The target is an HTH dtxR-type domain-containing protein from Lachnospiraceae, possibly a single domain of it.

Target sequence: MRRHKNEETESREDYLEAAYVLKLRKGYVRNAMICRYMGYSQASISVGIKMLREDGCLVRDSDGFLDITEKGETLAKKI

Starting antibody Fv, numbered sequentially along each chain: VH: QVQLQQPGAELVKPGASVKLSCKASGYTKGTIAIHWVKQRPGHGLEWIGEIILLYGLVNYNEKIQKKATLTADKSSSTAFMQLSSLTSEDSAVYYCARSGLNNIMPVWGAGTTVTVSS VL: DILLTQSPAILSVSPGERVSFSCRASQSAYRRLHWYQQRTNGSPRLLIKYASTLESGIPSRFSGSGSGTDFTLSINSVESEDIANYYCQQGLDYPRTFGSGTKLEIK

This is the structural model for those sequences.
């Protein structure tokens, strides 16, 4: 079981920032792009993205594209 | 209700420049991108570019001759497109359209008709 | 660039007929393909987003289908107010592109 929540919280903000920046620059974003941007493993990114989806900051379509919700945009702008 | 206001018409001489405005009004949430779309008489829609109002971030259609410079005034929620070195080929209706980050354009201005004639 | 080819250029049908508009992408646009109506002297009007989702306020006689490279807009019973040009637009990649359009005429 994972026990270290503080690093996950910081990584969530970084994942959200990465998704937002990539969306602005490329017009679309998927997990693999975030992995490359941040240099993290696919497993770490999948966990971080899942948490952002559960928090209502991202949605993922059936093709794997991530869209940023109004809540997610609000938080990303503060970063 | 979000609306986009554009002036109706501009008459300009060949070789001159014109600056078209697109003012967004009404309540809006999230990131706003203003797209510019050209339509010559009897022709289809041609995407010129977009500007993301909050950041002034611009993306141009690199496949067409650059005539346009996109700018924004964030405090007035107004996007501008300056067209330079005008010729008769630039006579067209120029629409602005609004999207969020999803690049769907649910809101369109009425268009500005630009006529280039001596 | 994702090029969008619409065919035919003109569709001519009788009132009440079903009509379909074709849009083909030069490479996959997944489901990030949107449809617009433009009446004479009017601005474009969003009809269908994400290939198949009807925009709020659009009559239910309009529908969309497809994904990847082949997309279809349909009107199940054409009405006179449907006389217009119809454009597809991809929102996946830069530059944003529109199809060449299909004009709908009513016999």
């Amino acid at each position: 079981m994972r026990r270290h929540k503080n690093e996950e919280t910081e990584s969530r903000e970084d994942y959200l920032e990465a998704a937002y920046v990539l969306k602005l620059r490329k017009g679309y974003v998927r997990n693999a792009m975030i992995c490359r941007y941040m240099g993290y493993s696919q497993a770490s990114i999948s966990v971080g993205i899942k948490m952002l989806r559960e928090d209502g900051c991202l949605v993922r379509d059936s093709d794997g594209f991530l869209d940023i919700t109004e809540k997610g945009e609000t938080l990303a702008k503060k970063i | 209700q979000v609306q986009l206001q554009q002036p109706g018409a501009e008459l300009v001489k060949p070789g001159a420049s014109v600056k078209l405005s697109c003012k967004a009004s009404g309540y809006t949430k999230g990131t706003i991108a203003i797209h510019w779309v050209k339509q010559r008489p009897g022709h289809g829609l041609e995407w010129i570019g977009e500007i993301i109002l909050l950041y002034g971030l611009v993306n141009y259609n690199e496949k067409i001759q650059k005539k346009a410079t996109l700018t924004a005034d964030k405090s007035s929620s107004t996007a501008f497109m300056q067209l330079s070195s005008l010729t008769s080929e630039d006579s067209a209706v120029y629409y602005c359209a609004r999207s969020g980050l999803n690049n769907i354009m649910p809101v369109w201005g009425a268009g500005t008709t630009v006529t280039v004639s001596s | 660039d994702i090029l969008l080819t619409q065919s035919p250029a003109i569709l001519s049908v009788s009132p009440g007929e079903r009509v379909s508009f074709s849009c083909r992408a030069s490479q996959s646009a997944y489901r990030r393909l949107h449809w617009y109506q433009q009446r004479t002297n009017g601005s474009p009007r969003l009809l269908i987003k994400y290939a198949s989702t009807l925009e709020s306020g659009i009559p239910s006689r309009f529908s969309g289908s497809g994904s990847g490279t082949d997309f279809t807009l349909s009107i199940n019973s054409v009405e006179s107010e449907d006389i217009a040009n119809y454009y597809c637009q991809q929102g996946l990649d830069y530059p944003r592109t529109f199809g060449s359009g299909t004009k709908l005429e009513i016999k």

All structures and outcomes here are computed predictions, and none has been tested by experiment.

## Candidate 1: heavy Gly30→Arg

Heavy Gly30→Arg, in CDR-H1, is predicted to stabilize the complex. The glycine only grazes target Glu73 and Lys77. Arginine lies against target Glu70 and Glu73, forms a salt bridge with Glu73 and hydrogen-bonds to the backbone of Ile68. A long, positive side chain appears well suited to this acidic helix face.

Heavy Lys29, heavy Leu101 and light Tyr30 also gain hydrogen bonds to the target. This design becomes the baseline.

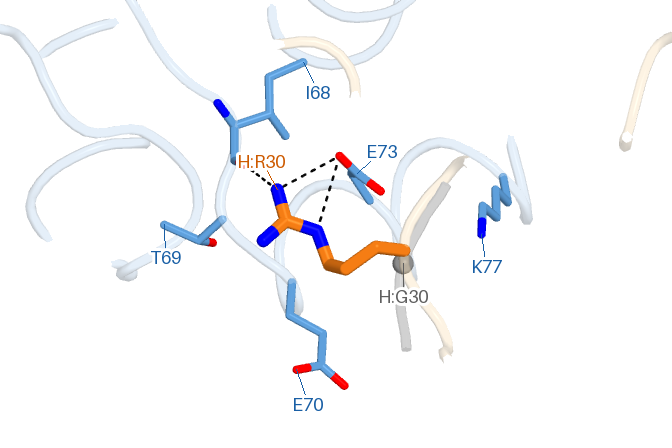
Heavy Gly30→Arg, with the old residue in gray, the new one in orange and target Ile68, Thr69, Glu70, Glu73 and Lys77 in blue. Throughout, dashed lines are the polar contacts of just the one model drawn; the text goes by what most predictions agree on, which may be fewer bonds.

## Candidate 2: light Gly91→Leu

Light Gly91→Leu, in CDR-L3, is inferior by the score. Neither residue makes steady contact with the target, and light Tyr30 loses its hydrogen bond to target Arg30. The added bulk may disturb neighboring loops while offering nothing in return. Glycine stays.

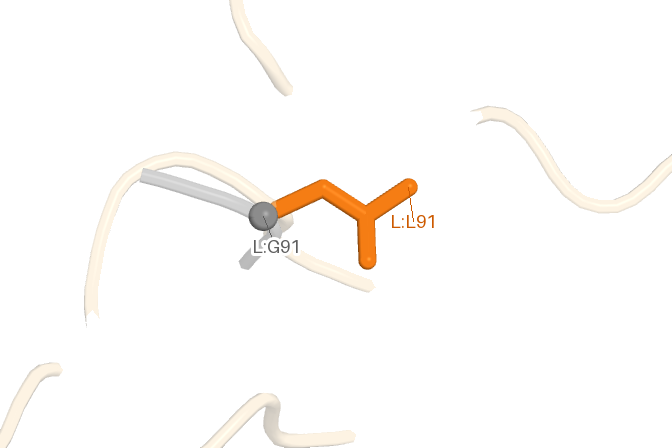
Light Gly91→Leu, with no target residue near enough to draw.

## Candidate 3: light Arg32→Asn

Light Arg32→Asn, in CDR-L1, is predicted to destabilize the complex greatly. Arginine forms salt bridges with target Asp61 and Asp67 and rests against Phe65, whereas the short, neutral asparagine holds no lasting contact. Those interactions evidently outweigh any repulsion between the arginine and nearby target Lys23. The baseline keeps Arg32.

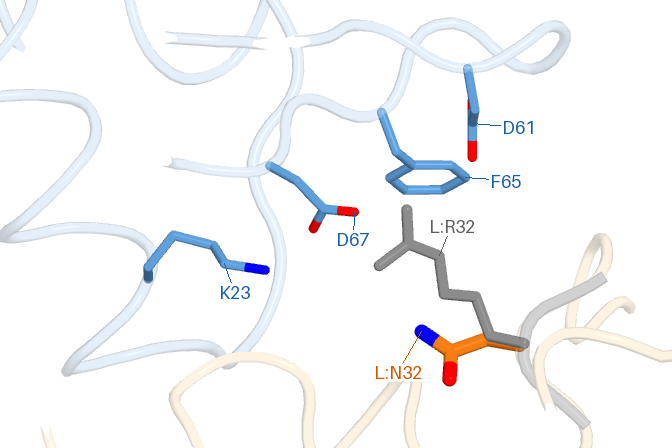
Light Arg32→Asn beside target Lys23, Asp61, Phe65 and Asp67.

## Candidate 4: heavy Leu54→Glu/light Tyr94→Asp

The pair heavy Leu54→Glu/light Tyr94→Asp is superior by the score. In CDR-H2, leucine simply leans on target Lys77, while glutamate keeps that contact and adds a salt bridge. In CDR-L3, aspartate replaces the tyrosine's packing against target Lys26 with another salt bridge. Heavy Asn59 also comes to touch target Arg25 and hydrogen-bond to the backbone of Leu24 and Arg25.

Each mutation gives a lysine an oppositely charged partner, a plausible source of the gain, but their separate shares are unknown. Both enter the baseline.

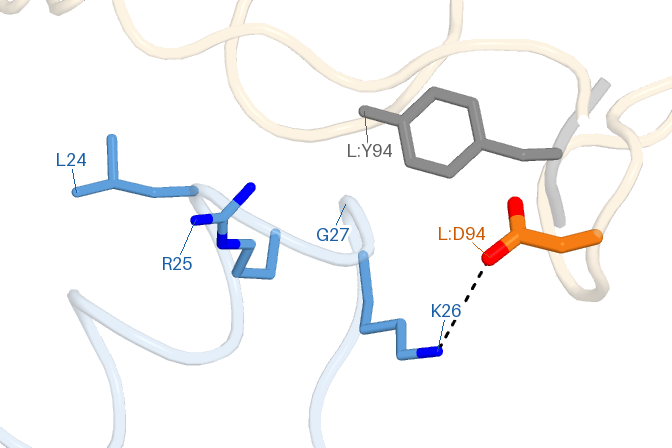
Light Tyr94→Asp beside target Leu24, Arg25, Lys26 and Gly27.

## Candidate 5: light Arg96→Leu

With light Arg96→Leu in CDR-L3, the design is inferior by the score. Arginine donates a hydrogen bond to the backbone of target Arg25, which a leucine side chain cannot do, and leucine finds no steady contact of its own. Heavy Asn59, light Tyr30 and light Leu92 lose contacts too, suggesting that the arginine helps seat the surrounding loops. It is retained.

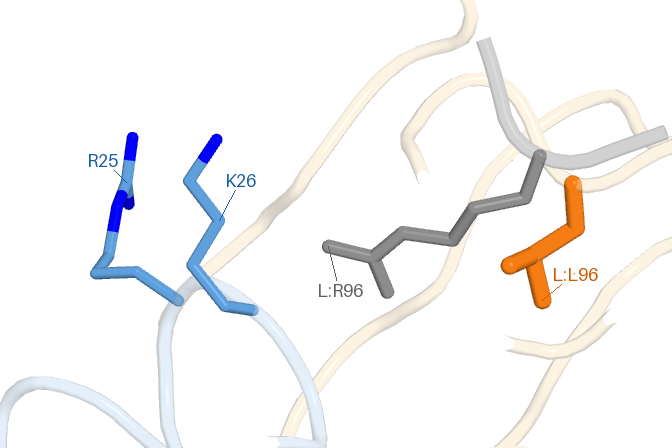
Light Arg96→Leu near target Arg25 and Lys26.

## Candidate 6: heavy Leu101→Arg

Heavy Leu101→Arg, in CDR-H3, is far inferior by the score. Leucine nestles against target Tyr20, Lys23 and Leu24, and its backbone hydrogen-bonds to Lys23. The arginine variant cannot be placed reliably, so its contacts are unknown. A likely problem is that it brings a large, positive group into a mostly nonpolar site next to a lysine. Leucine remains.

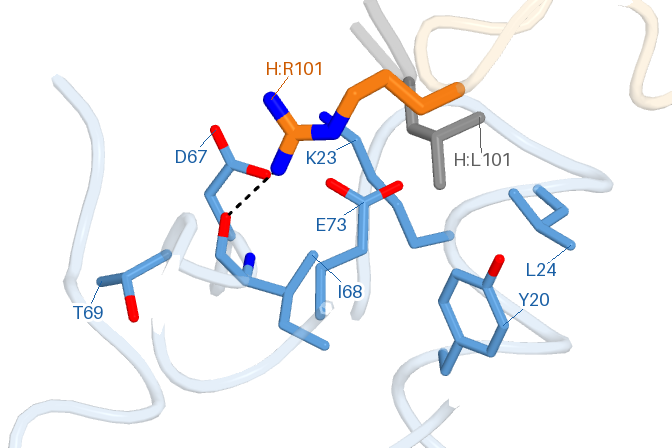
Heavy Leu101→Arg with target Tyr20, Lys23, Leu24, Asp67, Ile68, Thr69 and Glu73.

## Candidate 7: heavy Tyr55→His/light Asp94→Tyr

Together, heavy Tyr55→His/light Asp94→Tyr are predicted to destabilize the complex. In CDR-H2, histidine preserves the tyrosine's hydrogen bond to target Tyr20 and its contact with Tyr20 and Leu24. Light Tyr94 still touches target Lys26 but gives up the salt bridge. Heavy Asn59 loses its hold on target Leu24 and Arg25, although heavy Thr31 gains a hydrogen bond to target Lys77.

The missing salt bridge is a reasonable suspect, but the smaller histidine ring could also contribute. Neither mutation is kept.

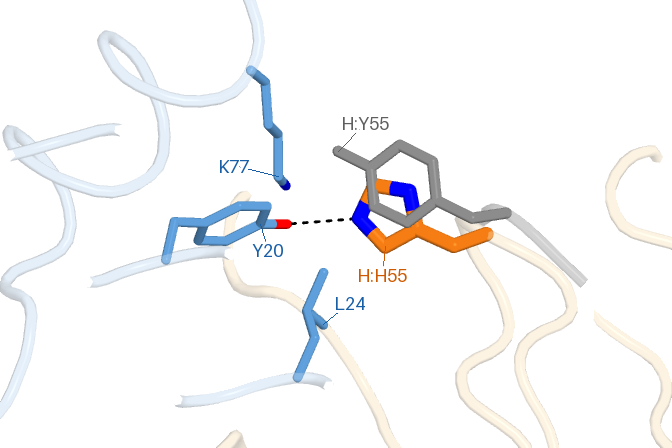
Heavy Tyr55→His beside target Tyr20, Leu24 and Lys77.

## Candidate 8: light Arg31→Ser

A large destabilization of the complex is predicted for light Arg31→Ser, in CDR-L1. Arginine hydrogen-bonds to target Ser62 and forms a salt bridge with Asp63. Serine still reaches Asp63 through side-chain and backbone hydrogen bonds, but loses the charge pairing and the link to Ser62. Heavy Asn59 and Asn103 also lose contacts with target Arg25 and Lys26, respectively.

Neutral hydrogen bonds seem a poor substitute for a positive charge at this acidic loop. The baseline is unchanged.

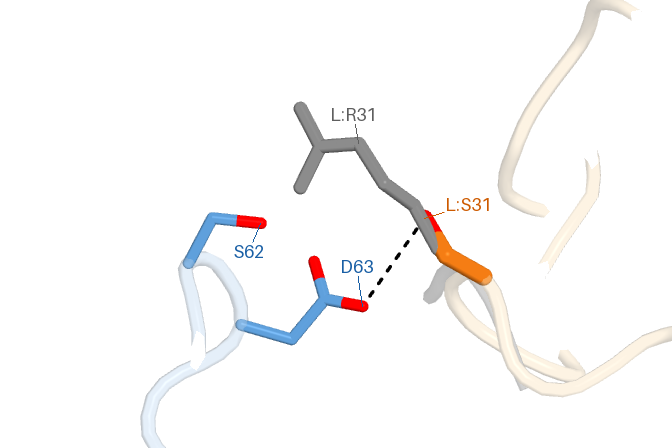
Light Arg31→Ser next to target Ser62 and Asp63.

## Candidate 9: heavy Leu57→Asn

Heavy Leu57→Asn, in CDR-H2, proves inferior by the score. Leucine covers target Leu24 and Arg25, while asparagine, similar in size but polar, makes no persistent contact. Nearby heavy Asn59 loses its contacts with the same residues. Nonpolar packing probably holds this part of the loop against the target helix, and Leu57 stays.

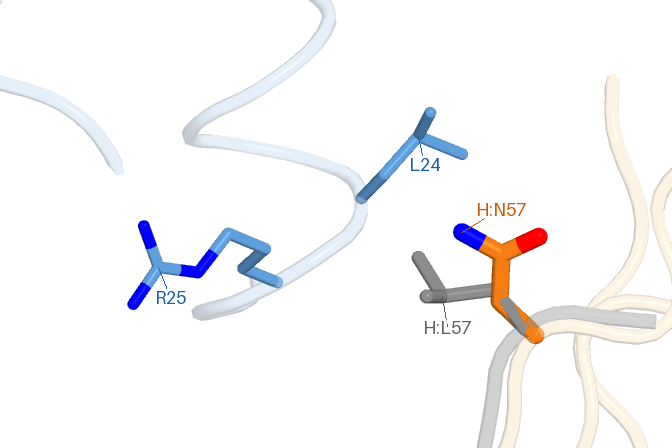
Heavy Leu57→Asn near target Leu24 and Arg25.

## Candidate 10: heavy Thr31→Glu

Heavy Thr31→Glu, in CDR-H1, is predicted to destabilize the complex. Threonine hydrogen-bonds to target Tyr20 and Glu73. Glutamate keeps the Tyr20 bond and a backbone bond to Glu73, adds packing and forms a salt bridge with target Lys77, but loses the side-chain bond to Glu73.

Meanwhile, heavy Glu54 loses its salt bridge and heavy Lys29 its backbone hydrogen bond to that same lysine. The new glutamate seems to displace existing partners while putting a negative charge beside target Glu73. Threonine is kept.

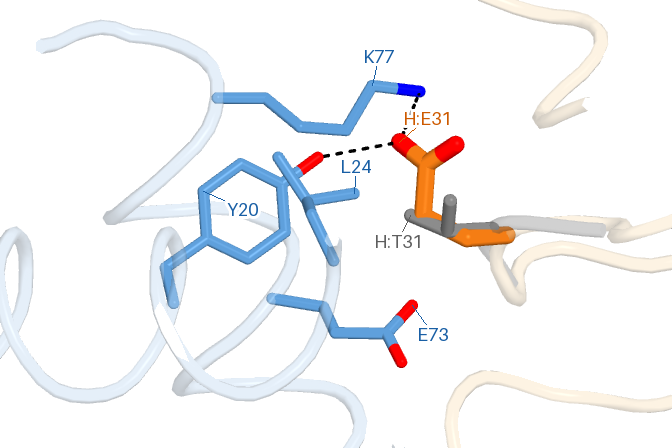
Heavy Thr31→Glu among target Tyr20, Leu24, Glu73 and Lys77.

## Candidate 11: light Tyr50→Trp

Light Tyr50→Trp, in CDR-L2, is about level with the baseline by the score. Tyrosine only brushes target Asp67, and tryptophan makes no steady contact. Light Arg32 gains a hydrogen bond to the backbone of target Gly27, with no clear benefit. Position 50 appears peripheral, and the mutation is not carried forward.

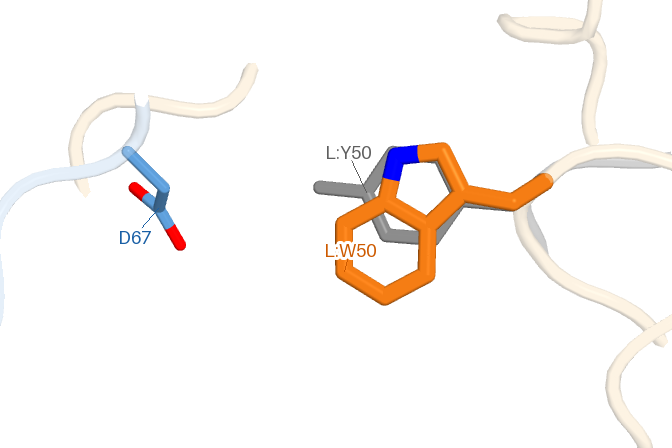
Light Tyr50→Trp near target Asp67.

## Candidate 12: heavy Arg30→Gly/light Asp93→Glu

The combination heavy Arg30→Gly/light Asp93→Glu is far inferior by the score. Returning to glycine removes the salt bridge with target Glu73, the packing against Glu70 and Glu73, and the hydrogen bond to Ile68. Heavy Lys29 also loses its backbone bond to target Lys77. In CDR-L3, neither aspartate nor glutamate at position 93 engages the target steadily.

Candidate 1 showed the value of heavy Arg30 on its own, so its removal probably explains much of the drop, though light Glu93 is never tested alone. Both mutations are discarded.

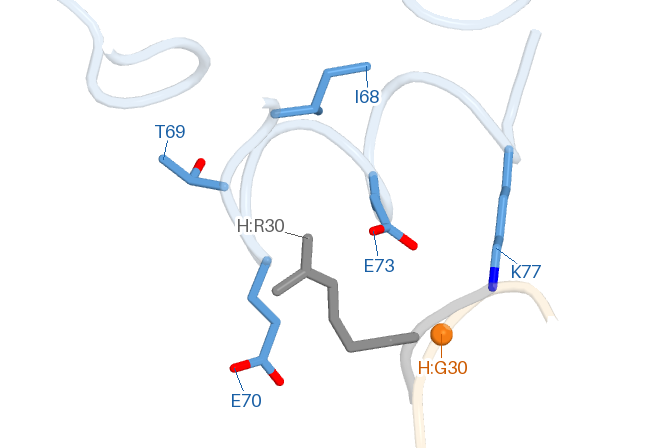
Heavy Arg30→Gly beside target Ile68, Thr69, Glu70, Glu73 and Lys77.

## Candidate 13: heavy Tyr55→His/light Arg31→Ser

Heavy Tyr55→His/light Arg31→Ser is predicted to destabilize the complex. Histidine again preserves the contacts with target Tyr20 and Leu24, while serine trades the Asp63 salt bridge and Ser62 bond for hydrogen bonds to Asp63. Heavy Thr31 gains a bond to target Lys77, but heavy Asn59, Leu101 and Asn103 each lose one.

The penalty is milder than with light Ser31 alone, so histidine may offset some of it, though the contacts do not clearly show how. The baseline stands.

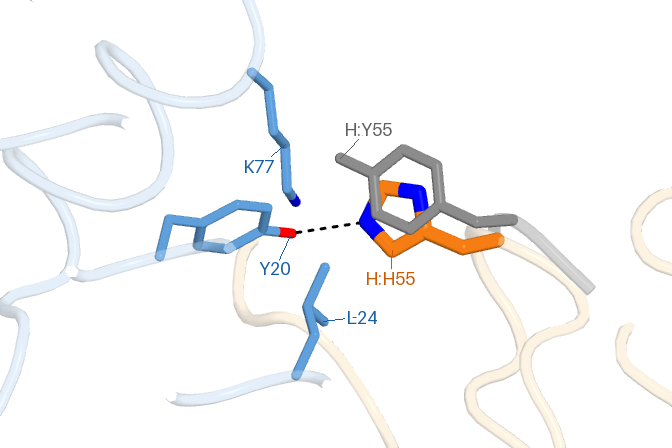
Heavy Tyr55→His with target Tyr20, Leu24 and Lys77.

## Candidate 14: light Gly91→Asp

By the score, light Gly91→Asp is inferior. In the current baseline, glycine lightly touches target Lys26 and Tyr28. Aspartate only skims Tyr28 and forms no salt bridge. Light Arg96 loses its hydrogen bond to the backbone of target Arg25, while light Arg32 gains one to that of Gly27.

Both a nonpolar and an acidic replacement have now fared worse, suggesting that CDR-L3 needs glycine's small size or backbone freedom here. Glycine is retained.

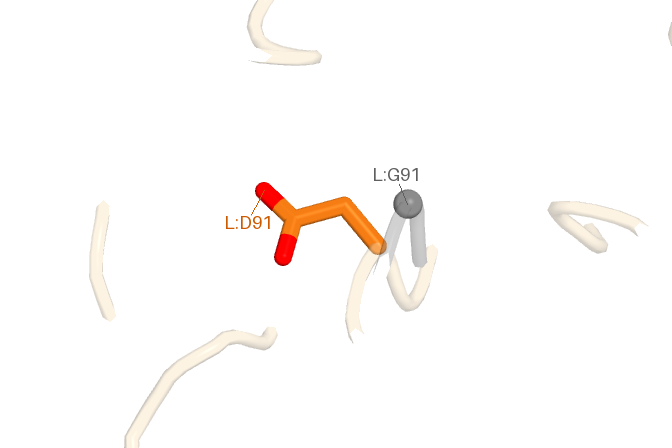
Light Gly91→Asp, with no target residue close enough to show.

## Candidate 15: light Leu92→Val

Light Leu92→Val, in CDR-L3, is predicted to stabilize the complex. Valine keeps the backbone hydrogen bond to target Tyr28 and the contact with Phe65, but gives up the leucine's packing against Tyr28. Light Arg96 now rests against target Lys26. The shorter side chain may let the loop settle better, although the contacts alone do not establish this. The mutation joins the baseline.

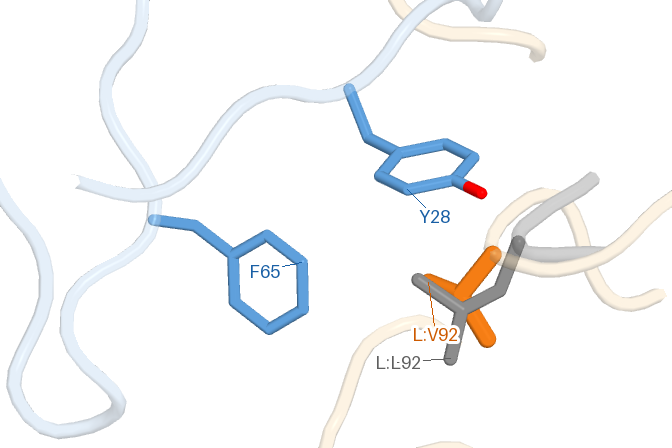
Light Leu92→Val beside target Tyr28 and Phe65.

## The resulting design

The best design is candidate 15, carrying heavy Gly30→Arg/heavy Leu54→Glu/light Leu92→Val/light Tyr94→Asp. It is far superior to the start by the score, and its interface is predicted with confidence.

Final sequence: VH: QVQLQQPGAELVKPGASVKLSCKASGYTKRTIAIHWVKQRPGHGLEWIGEIILEYGLVNYNEKIQKKATLTADKSSSTAFMQLSSLTSEDSAVYYCARSGLNNIMPVWGAGTTVTVSS VL: DILLTQSPAILSVSPGERVSFSCRASQSAYRRLHWYQQRTNGSPRLLIKYASTLESGIPSRFSGSGSGTDFTLSINSVESEDIANYYCQQGVDDPRTFGSGTKLEIK

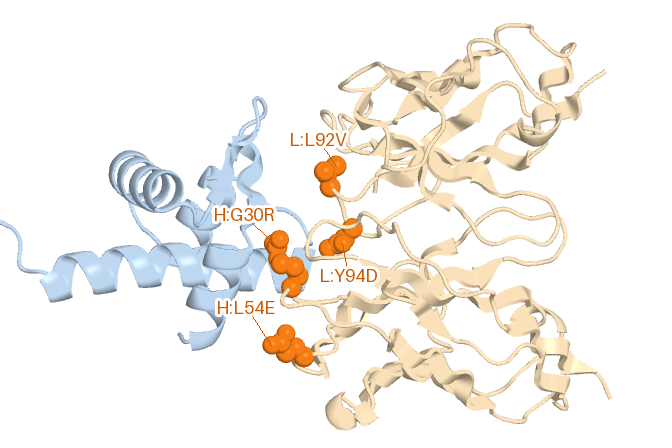
The whole final complex, with the target in pale blue, the antibody in pale orange and the side chains that differ from the start as orange spheres.

## What this target wants

The predictions favor matching charge patch by patch. Arginines at light 31 and 32 serve target Asp61, Asp63 and Asp67, and one at heavy 30 serves Glu73. Acids at heavy 54 and light 94, favored as a pair, meet target Lys77 and Lys26.

Around target Tyr20 and Leu24, the predictions favor leucines at heavy 57 and 101, alongside a hydrogen-bonding ring at heavy 55 and threonine at heavy 31. In CDR-L3 they favor glycine at 91, a compact valine at 92 against target Phe65, and arginine at 96 to bond with the target backbone.

The changes they disfavor are replacing those arginines with neutral residues, making the leucine positions polar or charged, enlarging light 91, and adding an acid at heavy 31, where it appears to compete for a lysine that already has a partner.